# Shaping a nanobody against a Bradyrhizobium LexA family protein

Our target was a LexA family protein from Bradyrhizobium, possibly just one domain of it. The site was a mostly helical surface, rich in aromatic and other hydrophobic side chains, and the binder was a 115-residue nanobody.

Target sequence: MSQKSGARFTEKQGHYLAFIYTYSHMFGRPPAEADMRRHFGVSPPSVHQMIVTLERNGLIRRRADTPRSIEILVRPENLPILSWLGIKPSKSL

Starting nanobody: EVQLVESGGGLVQTGDSLRLSCAASGSTSYILIMAWFRQAPGKQRELVARVFFDGSTSYADFAKVRFTISRDTAKQTVYLQMSSLRPEDTAVYYCAVLYSLTEYWGQGTQVTVSS

Folding the sequences together gives this model.
Amino acid sequence: MSQKSGARFTEKQGHYLAFIYTYSHMFGRPPAEADMRRHFGVSPPSVHQMIVTLERNGLIRRRADTPRSIEILVRPENLPILSWLGIKPSKSL
Amino acid sequence: EVQLVESGGGLVQTGDSLRLSCAASGSTSYILIMAWFRQAPGKQRELVARVFFDGSTSYADFAKVRFTISRDTAKQTVYLQMSSLRPEDTAVYYCAVLYSLTEYWGQGTQVTVSS
């Protein structure tokens, strides 16, 4: 896995994490799998497999029977996306 | 892996309009946010406007009335329409994108507004 600050995810997983952060900021709730299908242009099984993989790797938490229950577990202060969304990082120096 | 090329800057007079363009190329399929920033001499870089992946927009307070951001998704090009330009709008204007967890920046285009 190619990581700058020791995070445990691939570039493709990073695309999903970034989408989840951005969507949640814009709409005040996590995306459903359908929102990810539309954004990434991929099949429902492909999105579901990625969500299961993110959960298995400890990058997200979710309730399997509850849409829009995704919580990201990756430490946000190492991600430049937070400044773009106006989310202040925790102290990281 | 994303390249950004700005154009459309120049020298104009107070009250004129300009349209800036920024074309994104490379791995553009998952650009989440495209934005314009500006930096005037001796000041910090500041956000002007953003367009999100769903086409929704947001603006800095100084830009809300006089500037419009728009996007051509097929070309992955973002525009900044600036009207009623004032000397305080003089700055280098930068295109930037958020792609995955990474930001990419253009080299900037100069806008100079004379009185």

Numbering ran sequentially along each chain, with no antibody scheme applied. Every structure and binding effect here was computed, and only experiments could confirm them. Each nanobody mutant was compared with the parent sequence, meaning the best design up to that point.

## 1. Y99G

We began in CDR3, where Y99 rested against the target's H15. With glycine there, predicted binding was reduced. G99 made no lasting contact with the target, so losing the side chain probably cost useful packing against the histidine.

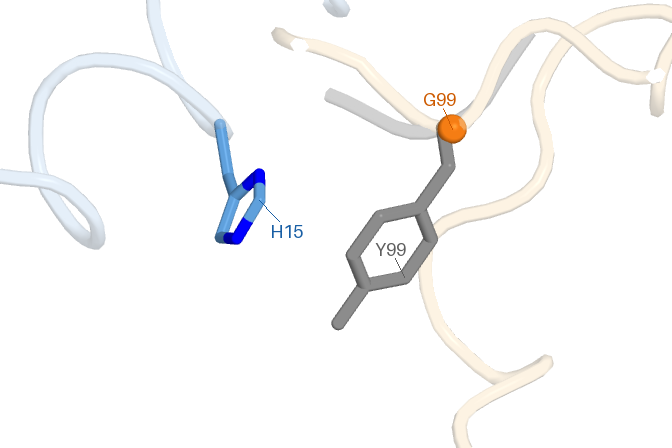
Y99G beside target H15, with the old side chain in gray, the new residue in orange and the target in blue. Each close-up shows one of several predicted models, with close polar atoms joined by dashes; the description keeps to bonds found in a majority of the models.

## 2. I33G/E103I

In CDR1, I33 lay against target T22 and W84, while E103 in CDR3 both touched and hydrogen-bonded to W84. The modelled interaction got weaker. G33 only grazed W84, and I103 contacted target P80 and W84 without the hydrogen bond. New bonds from binder R50 to the target's L85 backbone and binder Y99 to target E11 did not make up the difference. Poorer enclosure of the tryptophan was a plausible cause, though the two substitutions could not be separated.

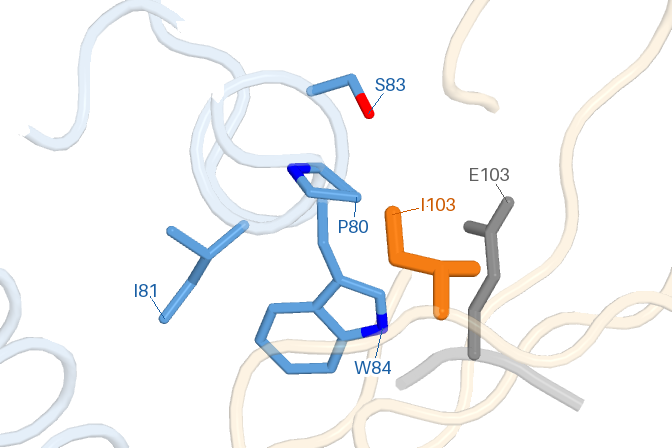
E103I with target P80, I81, S83 and W84.

## 3. S100T/L101F

S100, in CDR3, touched target H15 and hydrogen-bonded to its backbone. Its neighbor L101 sat among target F9, G14, A18, L79 and I81. This pair lowered predicted binding. T100 still bonded to H15 and also met G14, while F101 exchanged G14 for L17. Both replacements were bulkier, and either might have crowded this part of the interface.

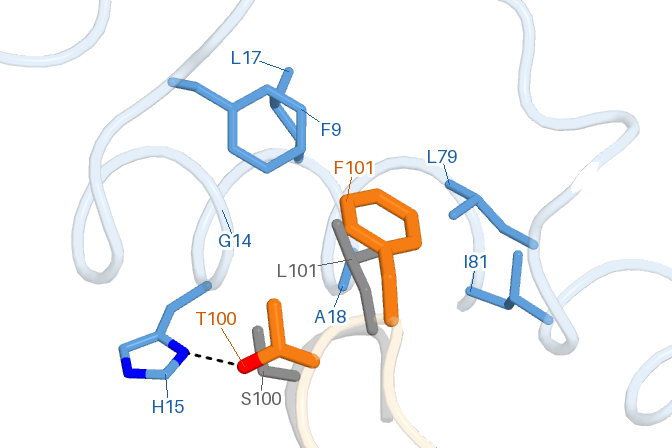
S100T/L101F with target F9, G14, H15, L17, A18, L79 and I81.

## 4. D54G/S100Y

Here glycine replaced D54, a CDR2 residue touching target M26, and tyrosine replaced the serine against target H15. Predicted binding fell sharply, and the complex could not be modelled reliably. A large ring may not have fitted beside the target helix, but the CDR2 substitution could also have been responsible.

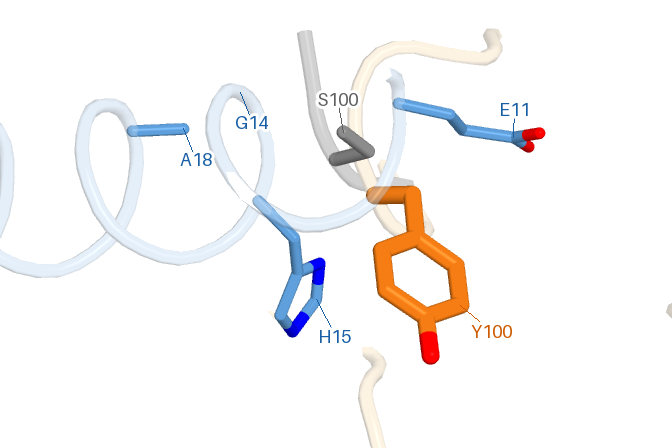
S100Y with target E11, G14, H15 and A18.

## 5. L98K

L98, in CDR3, nestled against target I81 and W84. Lysine made the modelled interaction much weaker. It reached those same residues, and binder R50 and F52 even picked up contact with target L85. The likely problem was chemical: a charged group pays heavily for giving up water in hydrophobic surroundings.

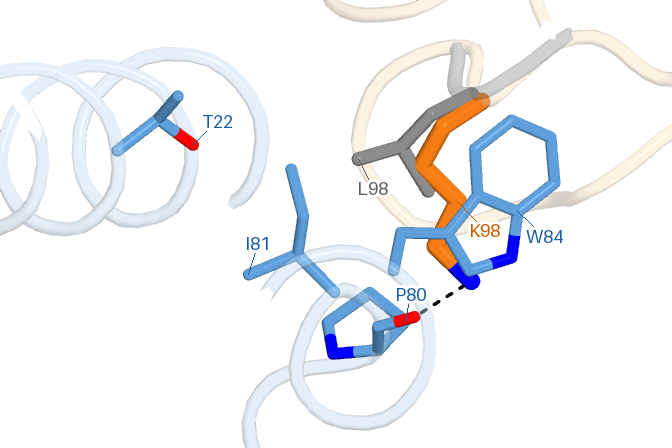
L98K with target T22, P80, I81 and W84.

## 6. S56F

S56, in CDR2, only brushed target M26. Predicted binding was reduced with phenylalanine. The ring engaged M26 no better than serine had, although binder R50 and F52 gained contact with target L85. These contacts did not explain the decline.

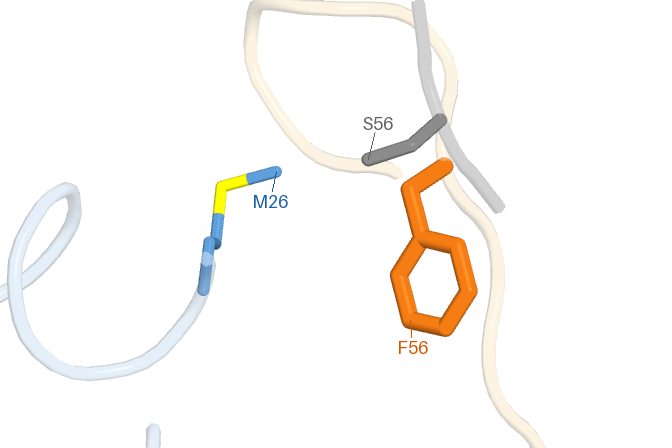
S56F near target M26.

## 7. L32Y

Back in CDR1, L32 leaned on target A18 and F19. The tyrosine mutant showed a large drop in predicted binding. Y32 kept those partners, added target H15 and H39, and hydrogen-bonded to the H15 backbone. Elsewhere, binder Y99 bonded to target E11, but binder A35 lost touch with target W84. Perhaps the larger ring shifted how the nanobody sat; extra contacts did not guarantee a better fit.

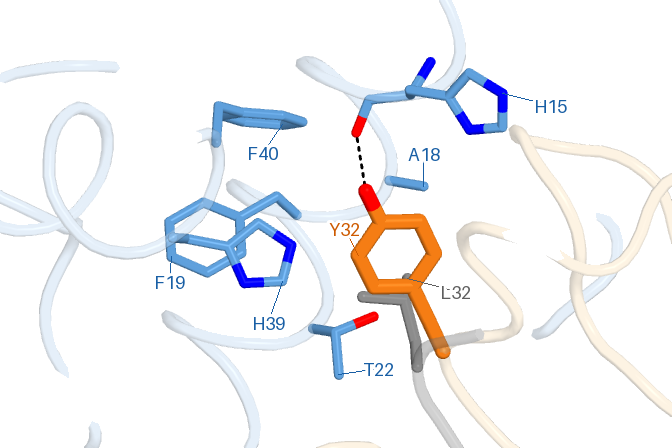
L32Y with target H15, A18, F19, T22, H39 and F40.

## 8. I33L/S100F

This mutant altered the branching of I33, which touched target T22 and W84, and put a ring in place of S100, against target H15. The modelled interaction became far weaker, with no trustworthy binding geometry. As with tyrosine, bulk at position 100 was a suspect, but again a second substitution clouded the reading.

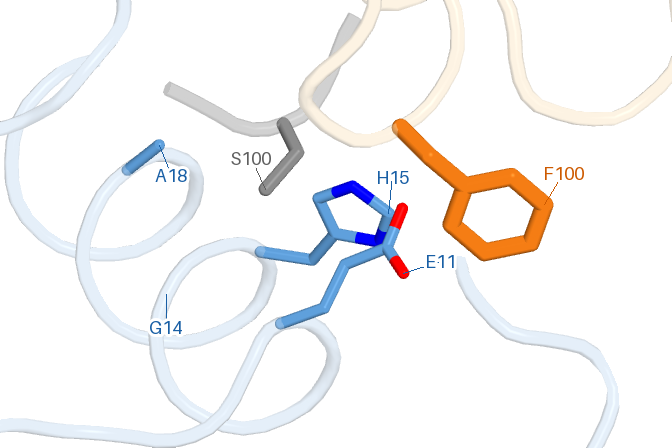
S100F with target E11, G14, H15 and A18.

## 9. F53N

The ring of F53, in CDR2, lay among target F19, T22, M26 and H39. Asparagine greatly reduced predicted binding and left the nanobody's placement uncertain. A small polar amide presumably could not replace a broad hydrophobic face, which suggested that F53 was an anchor.

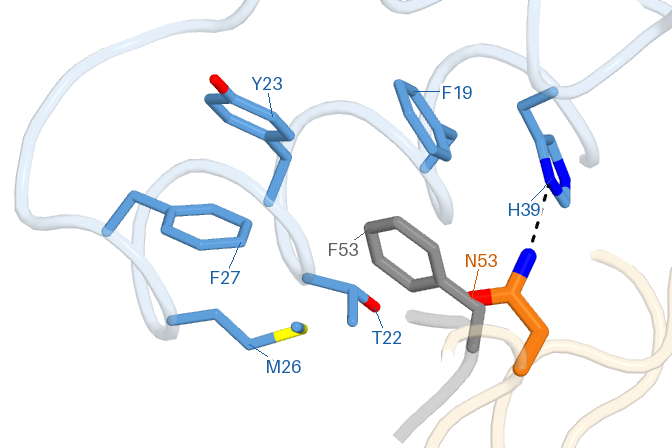
F53N with target F19, T22, Y23, M26, F27 and H39.

## 10. E103R

Next came a charge reversal at E103, the CDR3 residue bonded to target W84. Predicted binding was essentially unchanged. R103 still lay against W84, but its hydrogen bond was gone, as was the one from binder R50 to the W84 backbone. Binder Y30 gained a bond to the target's F40 backbone, while binder L32 and I33 reached target H39 and L85, respectively. Either the gains offset the losses, or a long side chain against the tryptophan mattered more than its charge.

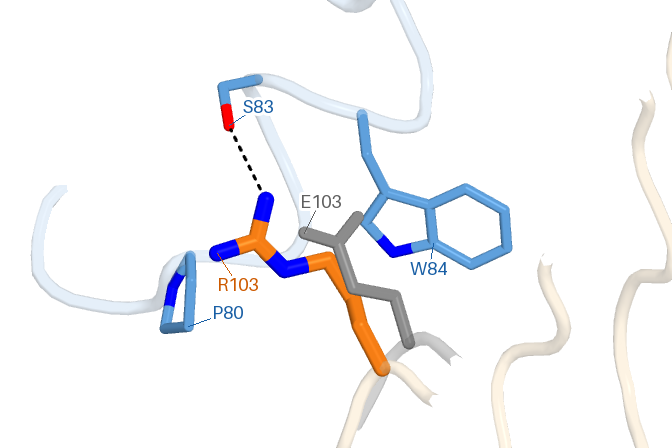
E103R with target P80, S83 and W84.

## 11. S100D

This time S100, the serine bonded to the target's H15 backbone, was replaced alone. With aspartate, the modelled interaction got much weaker. D100 preserved that bond and added contact with target G14, and binder I33 reached target L85. A carboxylate pressed against the helix, near the target's acidic E11, was probably both poorly solvated and repelled.

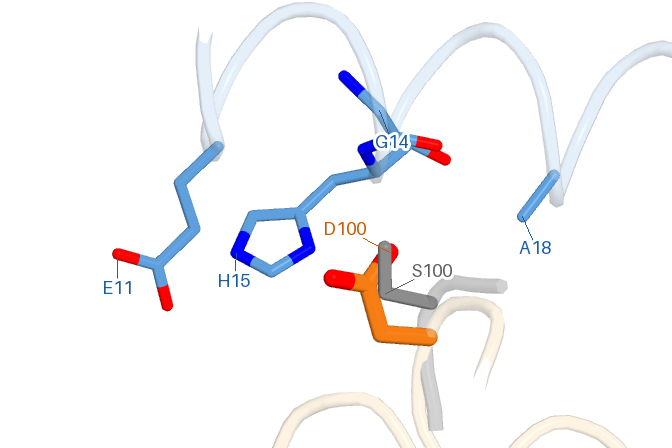
S100D with target E11, G14, H15 and A18.

## 12. S100G/T102R

Two CDR3 residues changed together: S100, against target H15, and T102, which just skimmed target P80. Predicted binding improved, and this mutant became the parent sequence. G100 made only glancing contact with target H15 and A18, and R102 with target S2, so new contacts offered no clear explanation. Relief of crowding at position 100 would fit the earlier mutants, all of which had larger residues there, but the arginine's contribution could not be ruled out.

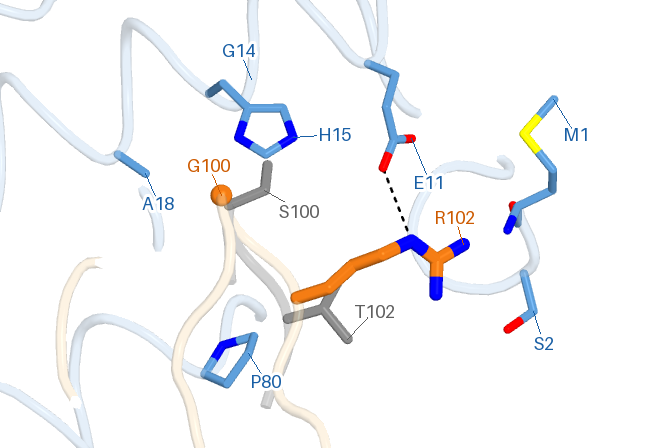
S100G/T102R with target M1, S2, E11, G14, H15, A18 and P80.

## 13. L101K

In the new parent sequence, L101 still occupied the hollow formed by target F9, G14, A18, L79 and I81. Lysine there reduced predicted binding substantially. K101 formed a salt bridge with target E11 and a backbone hydrogen bond to H15, and binder R102 also met E11. However, K101 left target A18 and I81, and binder I33 lost target T22. The polar gains apparently could not pay for the lost hydrophobic fit.

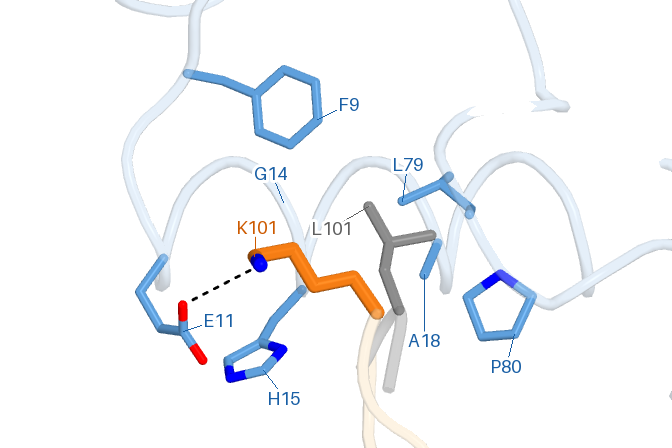
L101K with target F9, E11, G14, H15, A18, L79 and P80.

## 14. A96G

A96, at the base of CDR3, rested its methyl group on target W84. Removing it left the modelled interaction about as strong. G96 hardly reached the tryptophan, but binder W105 now contacted it and may have compensated. The substitution was not carried forward.

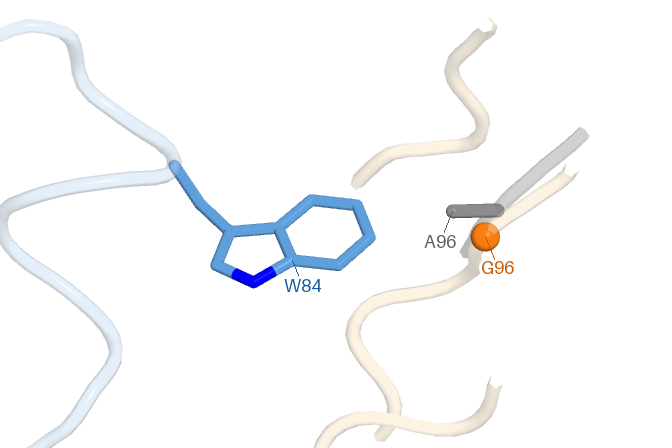
A96G beside target W84.

## 15. Y99R

We returned to Y99, the CDR3 tyrosine lying on target H15. With arginine, the modelled interaction got stronger, and the substitution joined the parent sequence. R99 kept the H15 contact and added a salt bridge with target E11. Unlike glycine, it retained the packing, and unlike K101, it seemed to reach the glutamate without giving up a hydrophobic anchor.

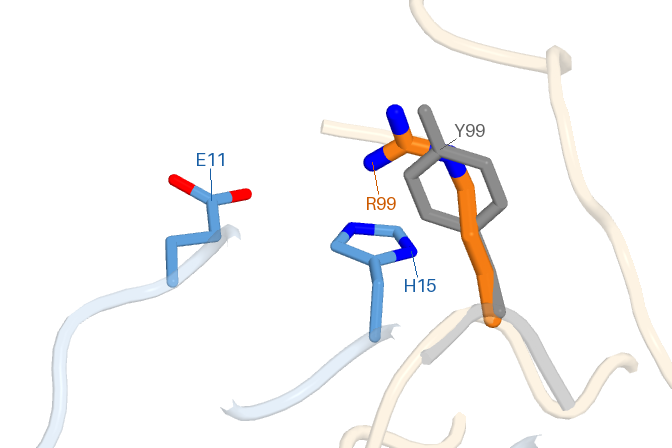
Y99R with target E11 and H15.

## 16. S58D

S58, in CDR2, had no persistent contact with the target. Aspartate made no appreciable difference to predicted binding, and the parent sequence stayed as it was. D58 was just as detached, which probably explained why its charge was tolerated.

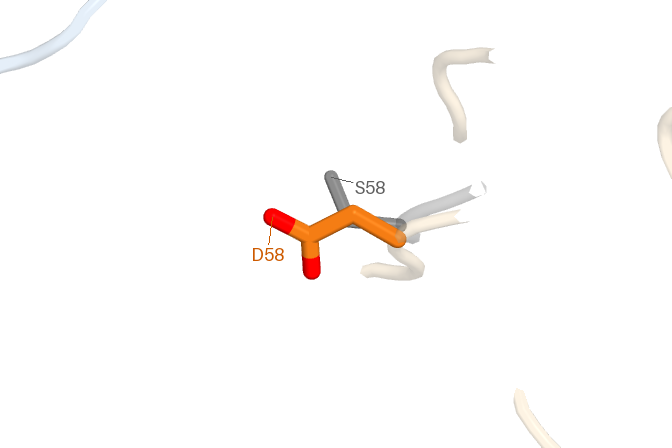
S58D, with no target residue near enough to be drawn.

## What the predictions favored

The best design overall was Y99R/S100G/T102R. It had a confidently modelled interface and better predicted binding than the starting nanobody.

Final nanobody: EVQLVESGGGLVQTGDSLRLSCAASGSTSYILIMAWFRQAPGKQRELVARVFFDGSTSYADFAKVRFTISRDTAKQTVYLQMSSLRPEDTAVYYCAVLRGLREYWGQGTQVTVSS

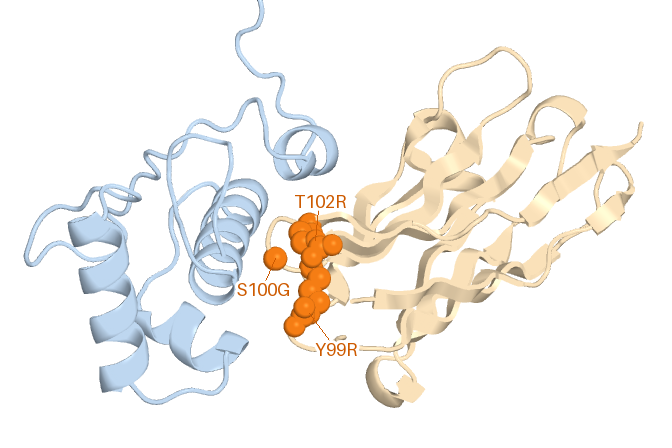
The final complex, with the target in pale blue, the nanobody in pale orange and the side chains that differ from the start as orange spheres.

The predictions favored a binder built around fitted hydrophobic side chains: phenylalanine at 53 against target F19, T22, M26 and H39, leucine at 98 against I81 and W84, and leucine at 101 in the hollow beside F9 and A18. At 32, leucine suited target A18 and F19 better than tyrosine did. Binder I33, A35, F37 and R50 helped surround target W84, where there was some latitude: position 96 accepted glycine, and 103 accepted either glutamate or arginine.

Near target E11 and H15, the models preferred arginine at 99, supplying both packing and a complementary charge. They also favored glycine at 100 with arginine at 102, a combination tested only as a pair. The things to avoid were polar or charged replacements at 53, 98 and 101, aspartate and probably bulk at 100, and large rings at 32 or 56. For this target, an added hydrogen bond or salt bridge looked most promising when the hydrophobic fit stayed intact.